Researcher: An isoleucine on a short strand, next to a helical surface, marks this site on an integral membrane protein from Oceanospirillales.

The target sequence is: MKRTRFINLERMRKTTPERNVFRAKPGFRAKPLCLALAGVTLASCSDTEEVVVYRNLHDCKLQNPSLQEQCETAYQEALAKAASAAPKYLSRSDCEDEFGANTCISYRSESNIDWFMPAMAGFLFAKALDRPNYYRTQPMFTSYSYHSPMRGHWTTSDGYRYGSVKDRRVTVDPKAFKPKPKVSKTISRGGFGSKVAAKSSWGGSSSKSGGWGG

The starting minibinder, 63 residues long, is: QQQKKEERKKRMMQLMQQYQEFFQRQFEQLDDDDFDFGGEGGAEYLMQQYKDFYQSMQKYLNQ

The predicted pose of the binder on its target:
């Protein structure tokens, strides 16, 4: 049966190019940056900061037109850091159970055995306040798995969970930018999400998550 | 140090190949005979990721 053709023809009549301009409705909702409130309360006891997660290099360059080369360098560094520090799995299905269908890539280990890891979903890019002209970057990941505690959240390679992937800005703490150790062994049974949830319920210490990142 | 630079380039070339398989699988999920940039965050987003990745990696390998 010719199911496919029947549908597309009806849509072609609406060739309103604006709908097809591929300009997603990128948050037309006003972002009332919130007159926030210096309100005081809170969380002022922590070393948190608000940073932007860029979904790809084009996004970084678009939002930072004067930082083209810095975006390029950060993107390349983030990709290398992702390959080095992302969790590794022996099978694609184990990786996809953790991160969602079609989110994992093969990775050739140093032992020439194929492992699997999540693809980088975005990256942090933020100026360092204590060093002029230095920009910090780290890869960011997310899960689309319905059972993952990281589903829909920006997550570092060592499993710290932050704000929603629907938000460009996220509040992070110093653990987000800390160097991440190279991963030299695999995990199984969806261990990344489980270990993150158990580990971060209170302590949040990155040294505990390093237990699988050697 | 020449050897270390060559090893980094080799690892990046391997990463490029493995992302190529990833992108092929993603494009197969978009279905079918033609690749289409019609979706708001689907095909267009994926093509932008692919373009950024290969352009940036080629630039890296040429340094």

How do they meet?

Modeller: Everything said here about structures and binding comes from computational prediction, not measurement. Binder helix 1 crosses the strand, with Y19 and F22 against that isoleucine, target I105. Helix 3 lies along target L57, H58, Q76 and L79. Each design is made from and compared with the best so far, the template.

Researcher: Does the D52S/F53Q design outperform the starting template at binding?

Modeller: No, it is predicted to underperform, so the template stays. Binder D52 rests against target L57 and H58 and hydrogen-bonds to the H58 backbone, while binder F53 covers target L79. The new design cannot be placed reliably. Losing either the bond or the hydrophobic cover could be responsible.

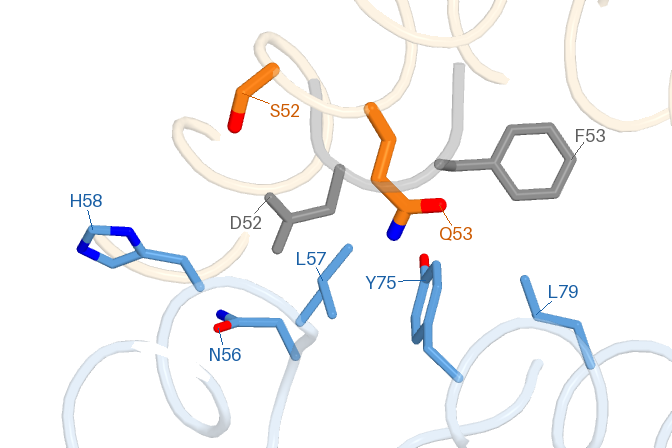
D52S/F53Q is overlaid on the earlier pose near target L57, H58 and L79, with old side chains gray, new ones orange and target residues blue. Dashes in these pictures mark polar contacts in a single prediction; the text follows the consensus of the predictions, so the two can differ.

Researcher: Does R25Y/K59R improve affinity for the target?

Modeller: No, predicted affinity drops sharply, and neither mutation is kept. Binder R25, though near the like-charged target R92, forms a salt bridge with target E96 and a hydrogen bond to N102. Binder K59 touches target E72. No dependable pose emerges, but tyrosine cannot make that salt bridge, a likelier cause than the conservative K59R.

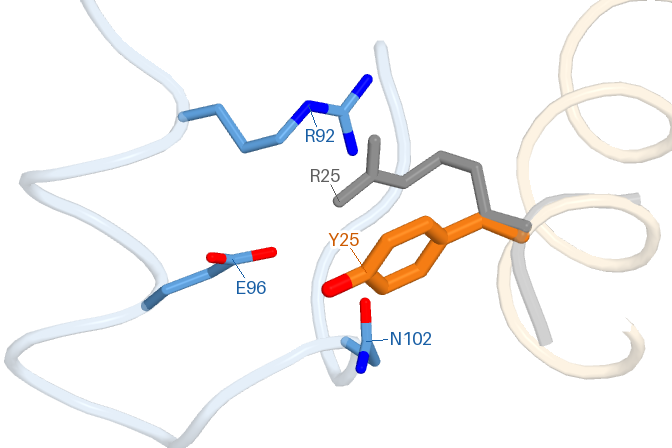
R25Y is overlaid on the earlier pose beside target R92, E96 and N102.

Researcher: Is binding enhanced by R25E/F53W?

Modeller: No, modelled binding is greatly diminished, and the template stands. The placement is again uncertain. Glutamate might suit target R92 but would repel E96, and tryptophan may be too bulky against target L79. The two effects cannot be separated.

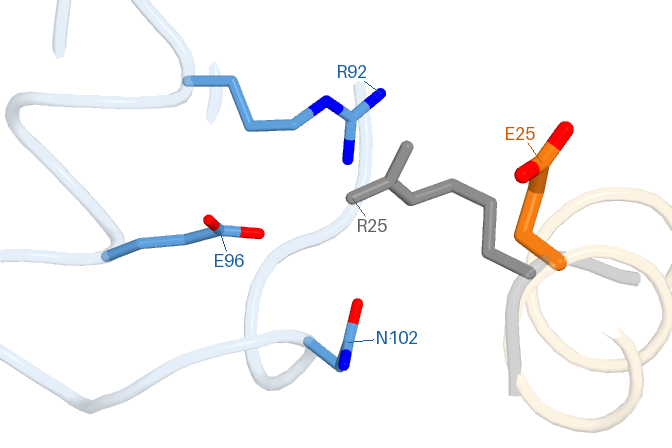
R25E is overlaid on the earlier pose beside target R92, E96 and N102.

Researcher: Is G38L/Y45Q/Q48S likely to gain or lose affinity?

Modeller: Likely neither; predicted affinity holds, and the template is unchanged. Binder position 45 loses target R55, serine at 48 still reaches target H58, and loop position 38 has no lasting contact either way. As the pose shifts, helix 1 gains bonds to the backbone of target C104 and R108, while binder S56 loses target E72 and Y75. These changes may cancel.

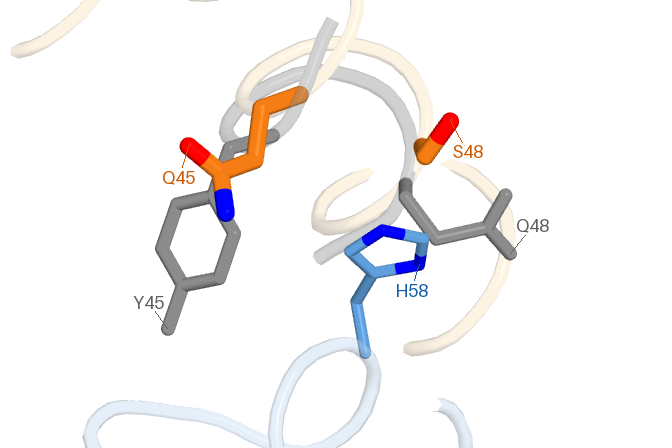
Y45Q/Q48S appears near target H58, with the old binder laid onto the new pose.

Researcher: Is L15F/Y45F a stronger binder than the template?

Modeller: No, it is predicted to be weaker and is set aside. Binder L15 only grazes target L79, A83, I105 and M117, and binder Y45 leans on target R55. The new contacts are uncertain. Since position 45 accepts glutamine in the previous design, I suspect crowding by the ring at 15.

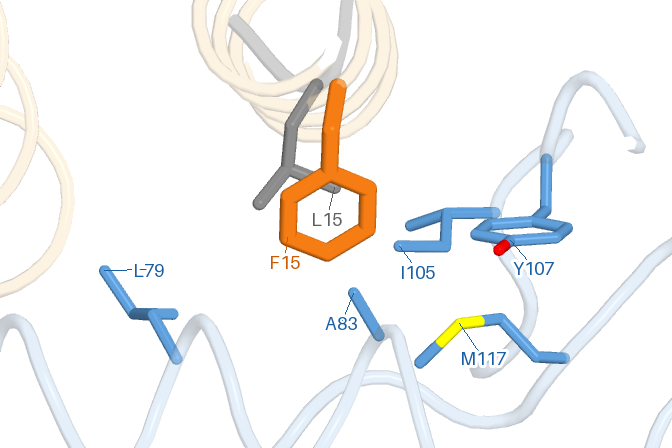
L15F is shown among target L79, A83, I105, Y107 and M117.

Researcher: Would F37W/E44D be a stronger or a weaker candidate?

Modeller: Neither; it seems equivalent in the prediction, so the template remains. Tryptophan gives the previously unengaged loop position 37 a contact with target Y144, with no evident benefit. Neither acid at binder position 44 holds a contact.

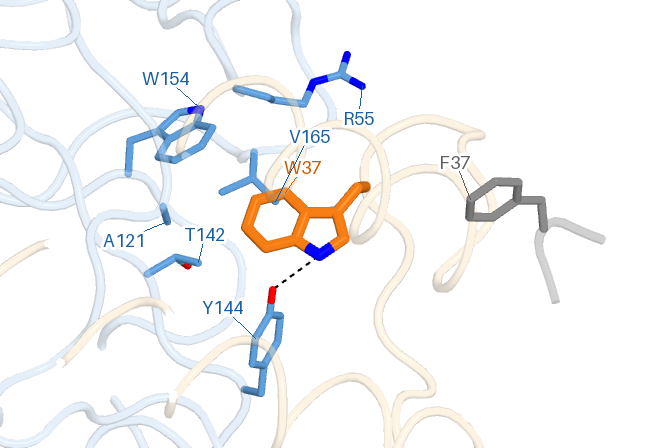
F37W appears near target T142, Y144 and W154, with the old binder laid onto the new pose.

Researcher: Does F22L/G38E outperform the template?

Modeller: Yes, it is predicted to outperform, and it becomes the template. Binder F22 lies against target T103, I105 and A119, whereas leucine meets N102 and I105. The pose shifts, and binder Q18 gains contact with target I105 and a bond to the S106 backbone. Binder Q29 now hydrogen-bonds to target N102. The smaller leucine may let the helix settle against the strand, though G38E could contribute without a stable contact.

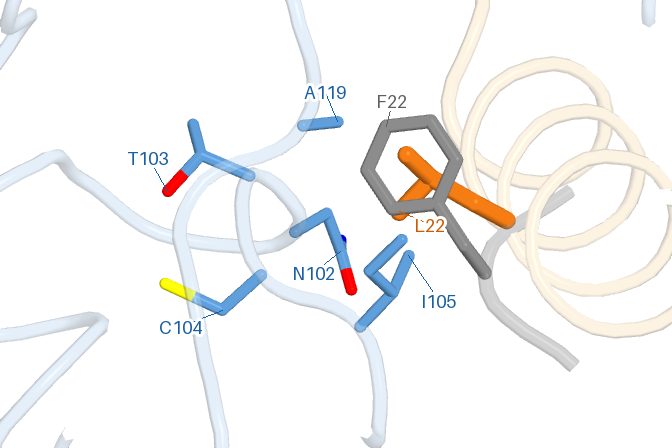
F22L is shown beside target N102, T103, I105 and A119.

Researcher: Can you tell me whether D32T/D36W/Q48I improves affinity?

Modeller: No, computed affinity drops, and the mutations are discarded. Binder D36 brushes target R11 and M12, while tryptophan finds no regular partner. Position 32 stays unengaged, and isoleucine at 48 retains target H58. The binder shifts and its M57 leaves target L79, a possible cause that I cannot trace to one mutation.

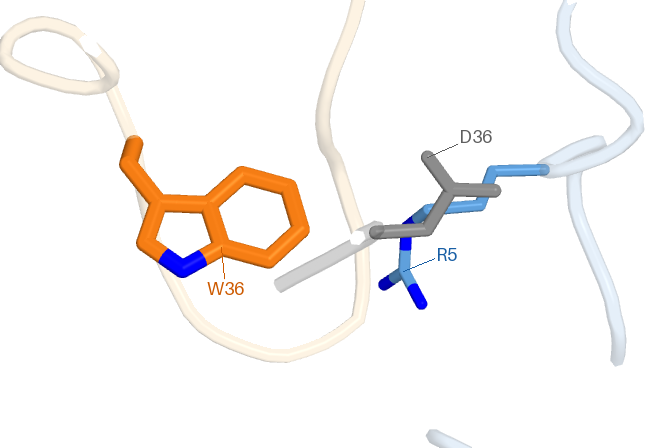
D36W appears near target R5, with the old binder laid onto the new pose.

Researcher: Is binding enhanced by F35S/S56G?

Modeller: No, predicted binding is diminished, so the template stays. Binder S56 hydrogen-bonds to target Q76 through both side chain and backbone, but glycine only skims L57 and Q76. Removing the hydroxyl, and perhaps loosening helix 3, could explain the loss. Binder position 35 has no persistent contact in either form.

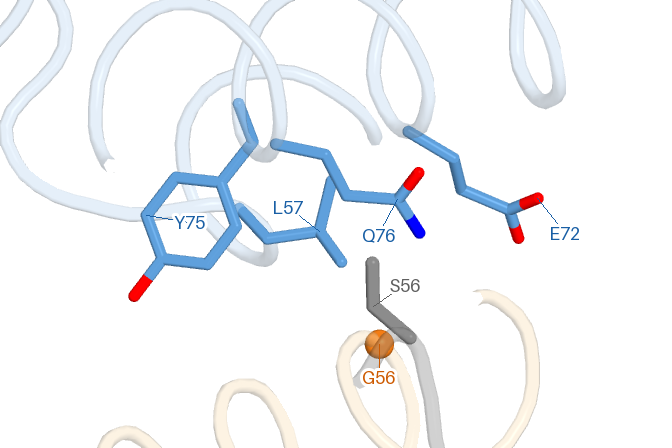
S56G is shown with target L57, E72, Y75 and Q76.

Researcher: Assess whether R11M/Q18S/D33E is likely to gain or lose affinity.

Modeller: It is predicted to gain, and all three mutations enter the template. Binder R11 sits near the positive target K182, whereas methionine lies on target A80 and A83, a nonpolar patch suited to it. Serine at 18 keeps target I105 and the S106 backbone bond, and adds a bond to the S106 side chain. In the shifted pose, binder Q14 engages target Y107 and R108. Position 33 remains unengaged, so the gain plausibly comes from helix 1.

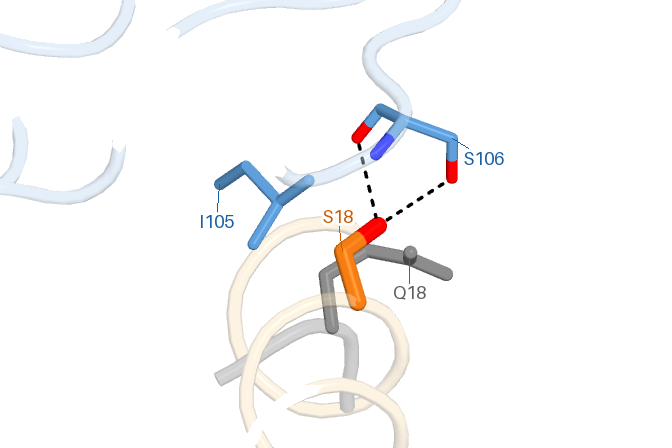
Q18S is shown beside target I105 and S106.

Researcher: Is E38D/G42E a stronger binder than the template?

Modeller: No, it is modelled as equivalent and is not adopted. The pose moves, but neither loop position holds on to the target before or after, which may be why the extra charge achieves little.

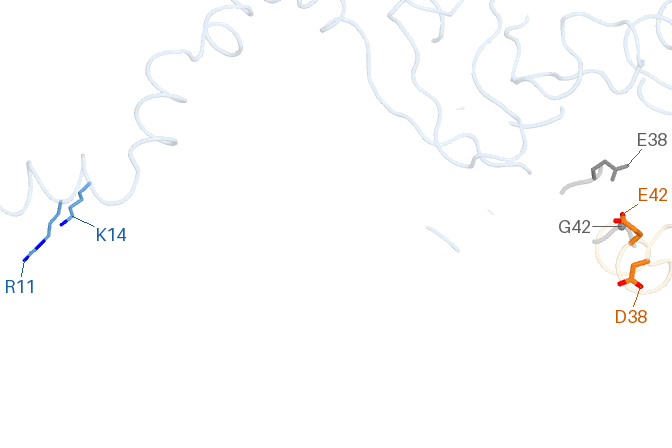
E38D/G42E is shown with target R11 and K14.

Researcher: Would Y19Q/F35E be a stronger or a weaker candidate?

Modeller: Weaker, the prediction suggests, so the template stands. Binder Y19 nestles against target L79, I105 and A119 and bonds to the M120 backbone. Glutamine scarcely reaches I105 and A119. The binder moves, its Q26 gaining target F6 while its L15 and L22 lose some packing. Position 35 still lacks a partner, so the missing aromatic ring is the likelier cause.

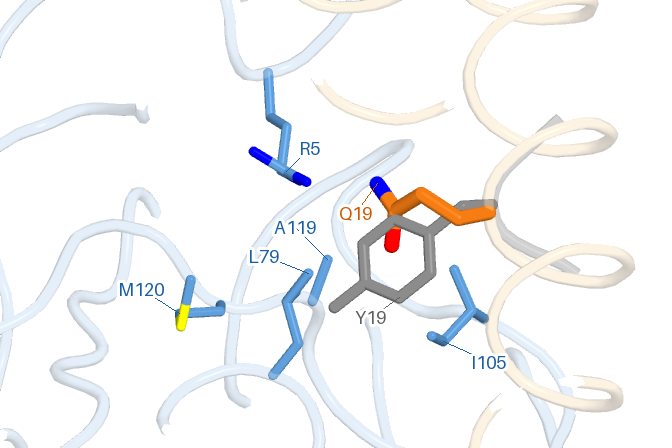
Y19Q is shown among target L79, I105, A119 and M120.

Researcher: Does Q14M/F53L outperform the template?

Modeller: No, they are predicted to perform alike, and the template is retained. Methionine at 14 still touches target R108 but gives up the bond to its backbone and the contact with Y107. Leucine at 53 leaves target L79, and its own backbone bonds to target Y75. Binder L15 loses target Y107 while binder Y45 gains target R55, so the shifted pose may compensate.

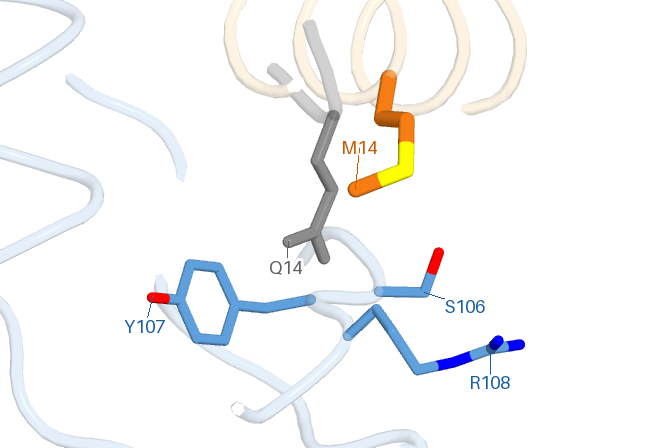
Q14M is shown beside target S106, Y107 and R108.

Researcher: Does M11N/Q26S/E33F improve affinity?

Modeller: No, expected affinity drops, and none is carried forward. Asparagine at 11 loses target A80 and A83, and binder Q14 comes away from target Y107 and R108. Serine at 26 appears too short to keep glutamine's bond to the target N102 backbone. Position 33 stays free. Helix 1 probably suffers from loosening in both places.

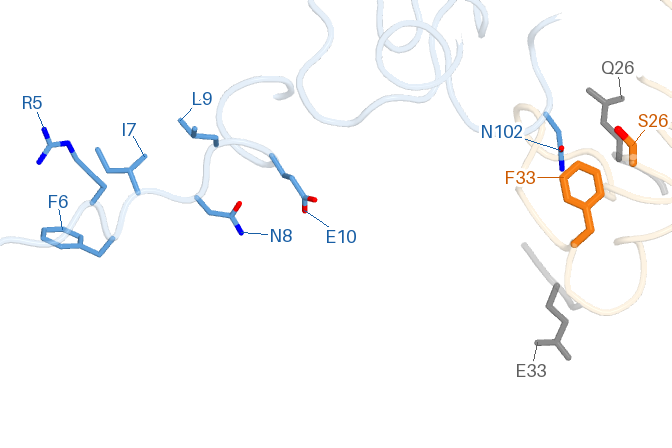
Q26S/E33F is shown with target N102 and the stretch from R5 to E10.

Researcher: Is binding enhanced by F37V/S56Y?

Modeller: No, computed binding is diminished, and the template stays. Tyrosine spreads over target L57, E72, Y75 and Q76 and bonds to the E72 backbone, but forfeits serine's bonds to Q76 and the E72 side chain. Binder K59 also loses target E72, and position 37 remains unengaged. As with glycine, losing the Q76 bonds may be what matters, despite the broader packing.

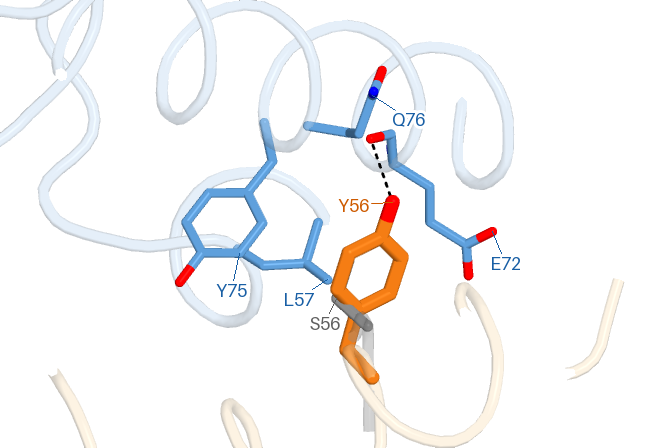
S56Y is shown with target L57, E72, Y75 and Q76.

Researcher: Is L22H/Q26N/E33D likely to gain or lose affinity?

Modeller: Likely neither; modelled affinity holds, as does the template. Histidine at 22 keeps target T103 and I105 and trades N102 for A119. Asparagine at 26 preserves the bond to the target N102 backbone, and position 33 stays free. Binder S18 loses its bond to the target S106 side chain, and binder Q49 leaves target N56, apparently at little net cost.

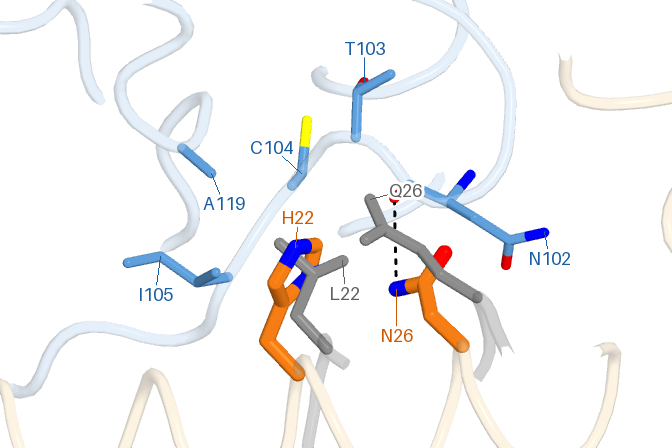
L22H/Q26N is shown beside target N102, T103, I105 and A119.

Researcher: Is S18T/F35K a stronger binder than the template?

Modeller: Yes, it is predicted to be stronger, and it becomes the template. Threonine keeps serine's contact with target I105 and its bonds to S106. As the pose shifts, binder M11 reaches target Y107 and binder Y45 bonds to target N56. The added methyl may refine the fit, or lysine may suit the unengaged position 35 better. The contacts do not settle which.

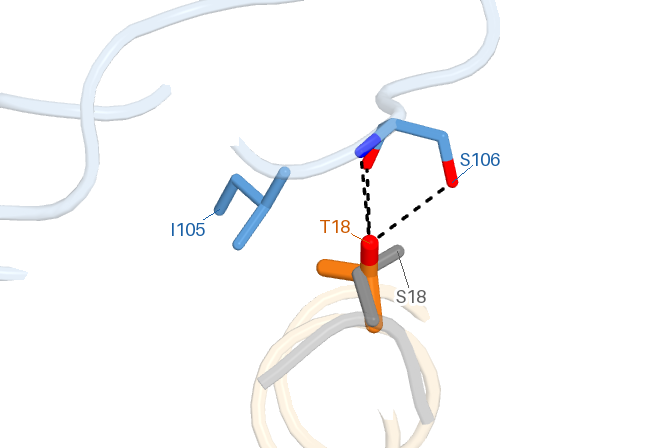
S18T is shown beside target I105 and S106.

Researcher: Which design is best overall?

Modeller: That one, which carries R11M/Q18T/F22L/D33E/F35K/G38E relative to the start. It is predicted to bind far better than the starting design, and its interface is modelled with confidence.

Its sequence is: QQQKKEERKKMMMQLMQTYQELFQRQFEQLDDEDKDFEGEGGAEYLMQQYKDFYQSMQKYLNQ

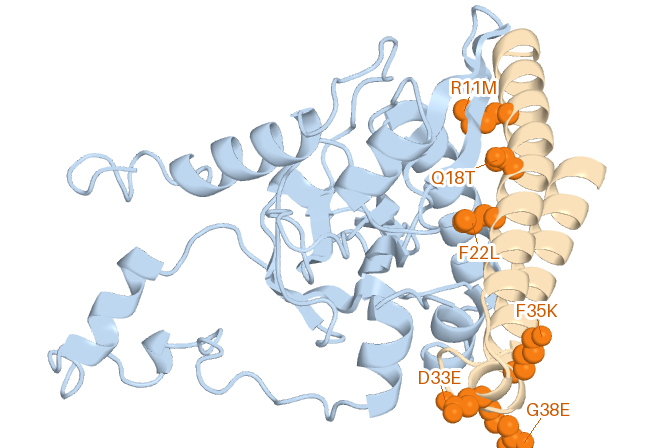
The whole final complex shows the target in pale blue, the binder in pale orange and side chains that differ from the start as orange spheres.

Researcher: What does this target want from a binder?

Modeller: The predictions favor a helix that combines nonpolar packing with hydrogen bonds along the target strand, though the mutations come in groups, so each preference is an inference. On helix 1, that means methionine at 11 over target A80 and A83, leucine at 15, and a small hydroxyl side chain at 18 for target S106. Tyrosine at 19 bridges target L79 and I105, with leucine or histidine alongside at 22. Arginine at 25 pairs with target E96, and an amide at 26 reaches the target N102 backbone.

On helix 3, they favor aspartate at 52 by target L57, phenylalanine or leucine at 53, and serine at 56 for target Q76. Binder D31 and D34 form salt bridges with target R3, though their value is untested, and the loop from 37 to 42 seems fairly tolerant.

The predictions argue against removing the positive charge at binder position 25 or the ring at 19, putting a polar residue at 11, enlarging 15, shortening 26 to serine, or placing glycine or a bulky ring at 56.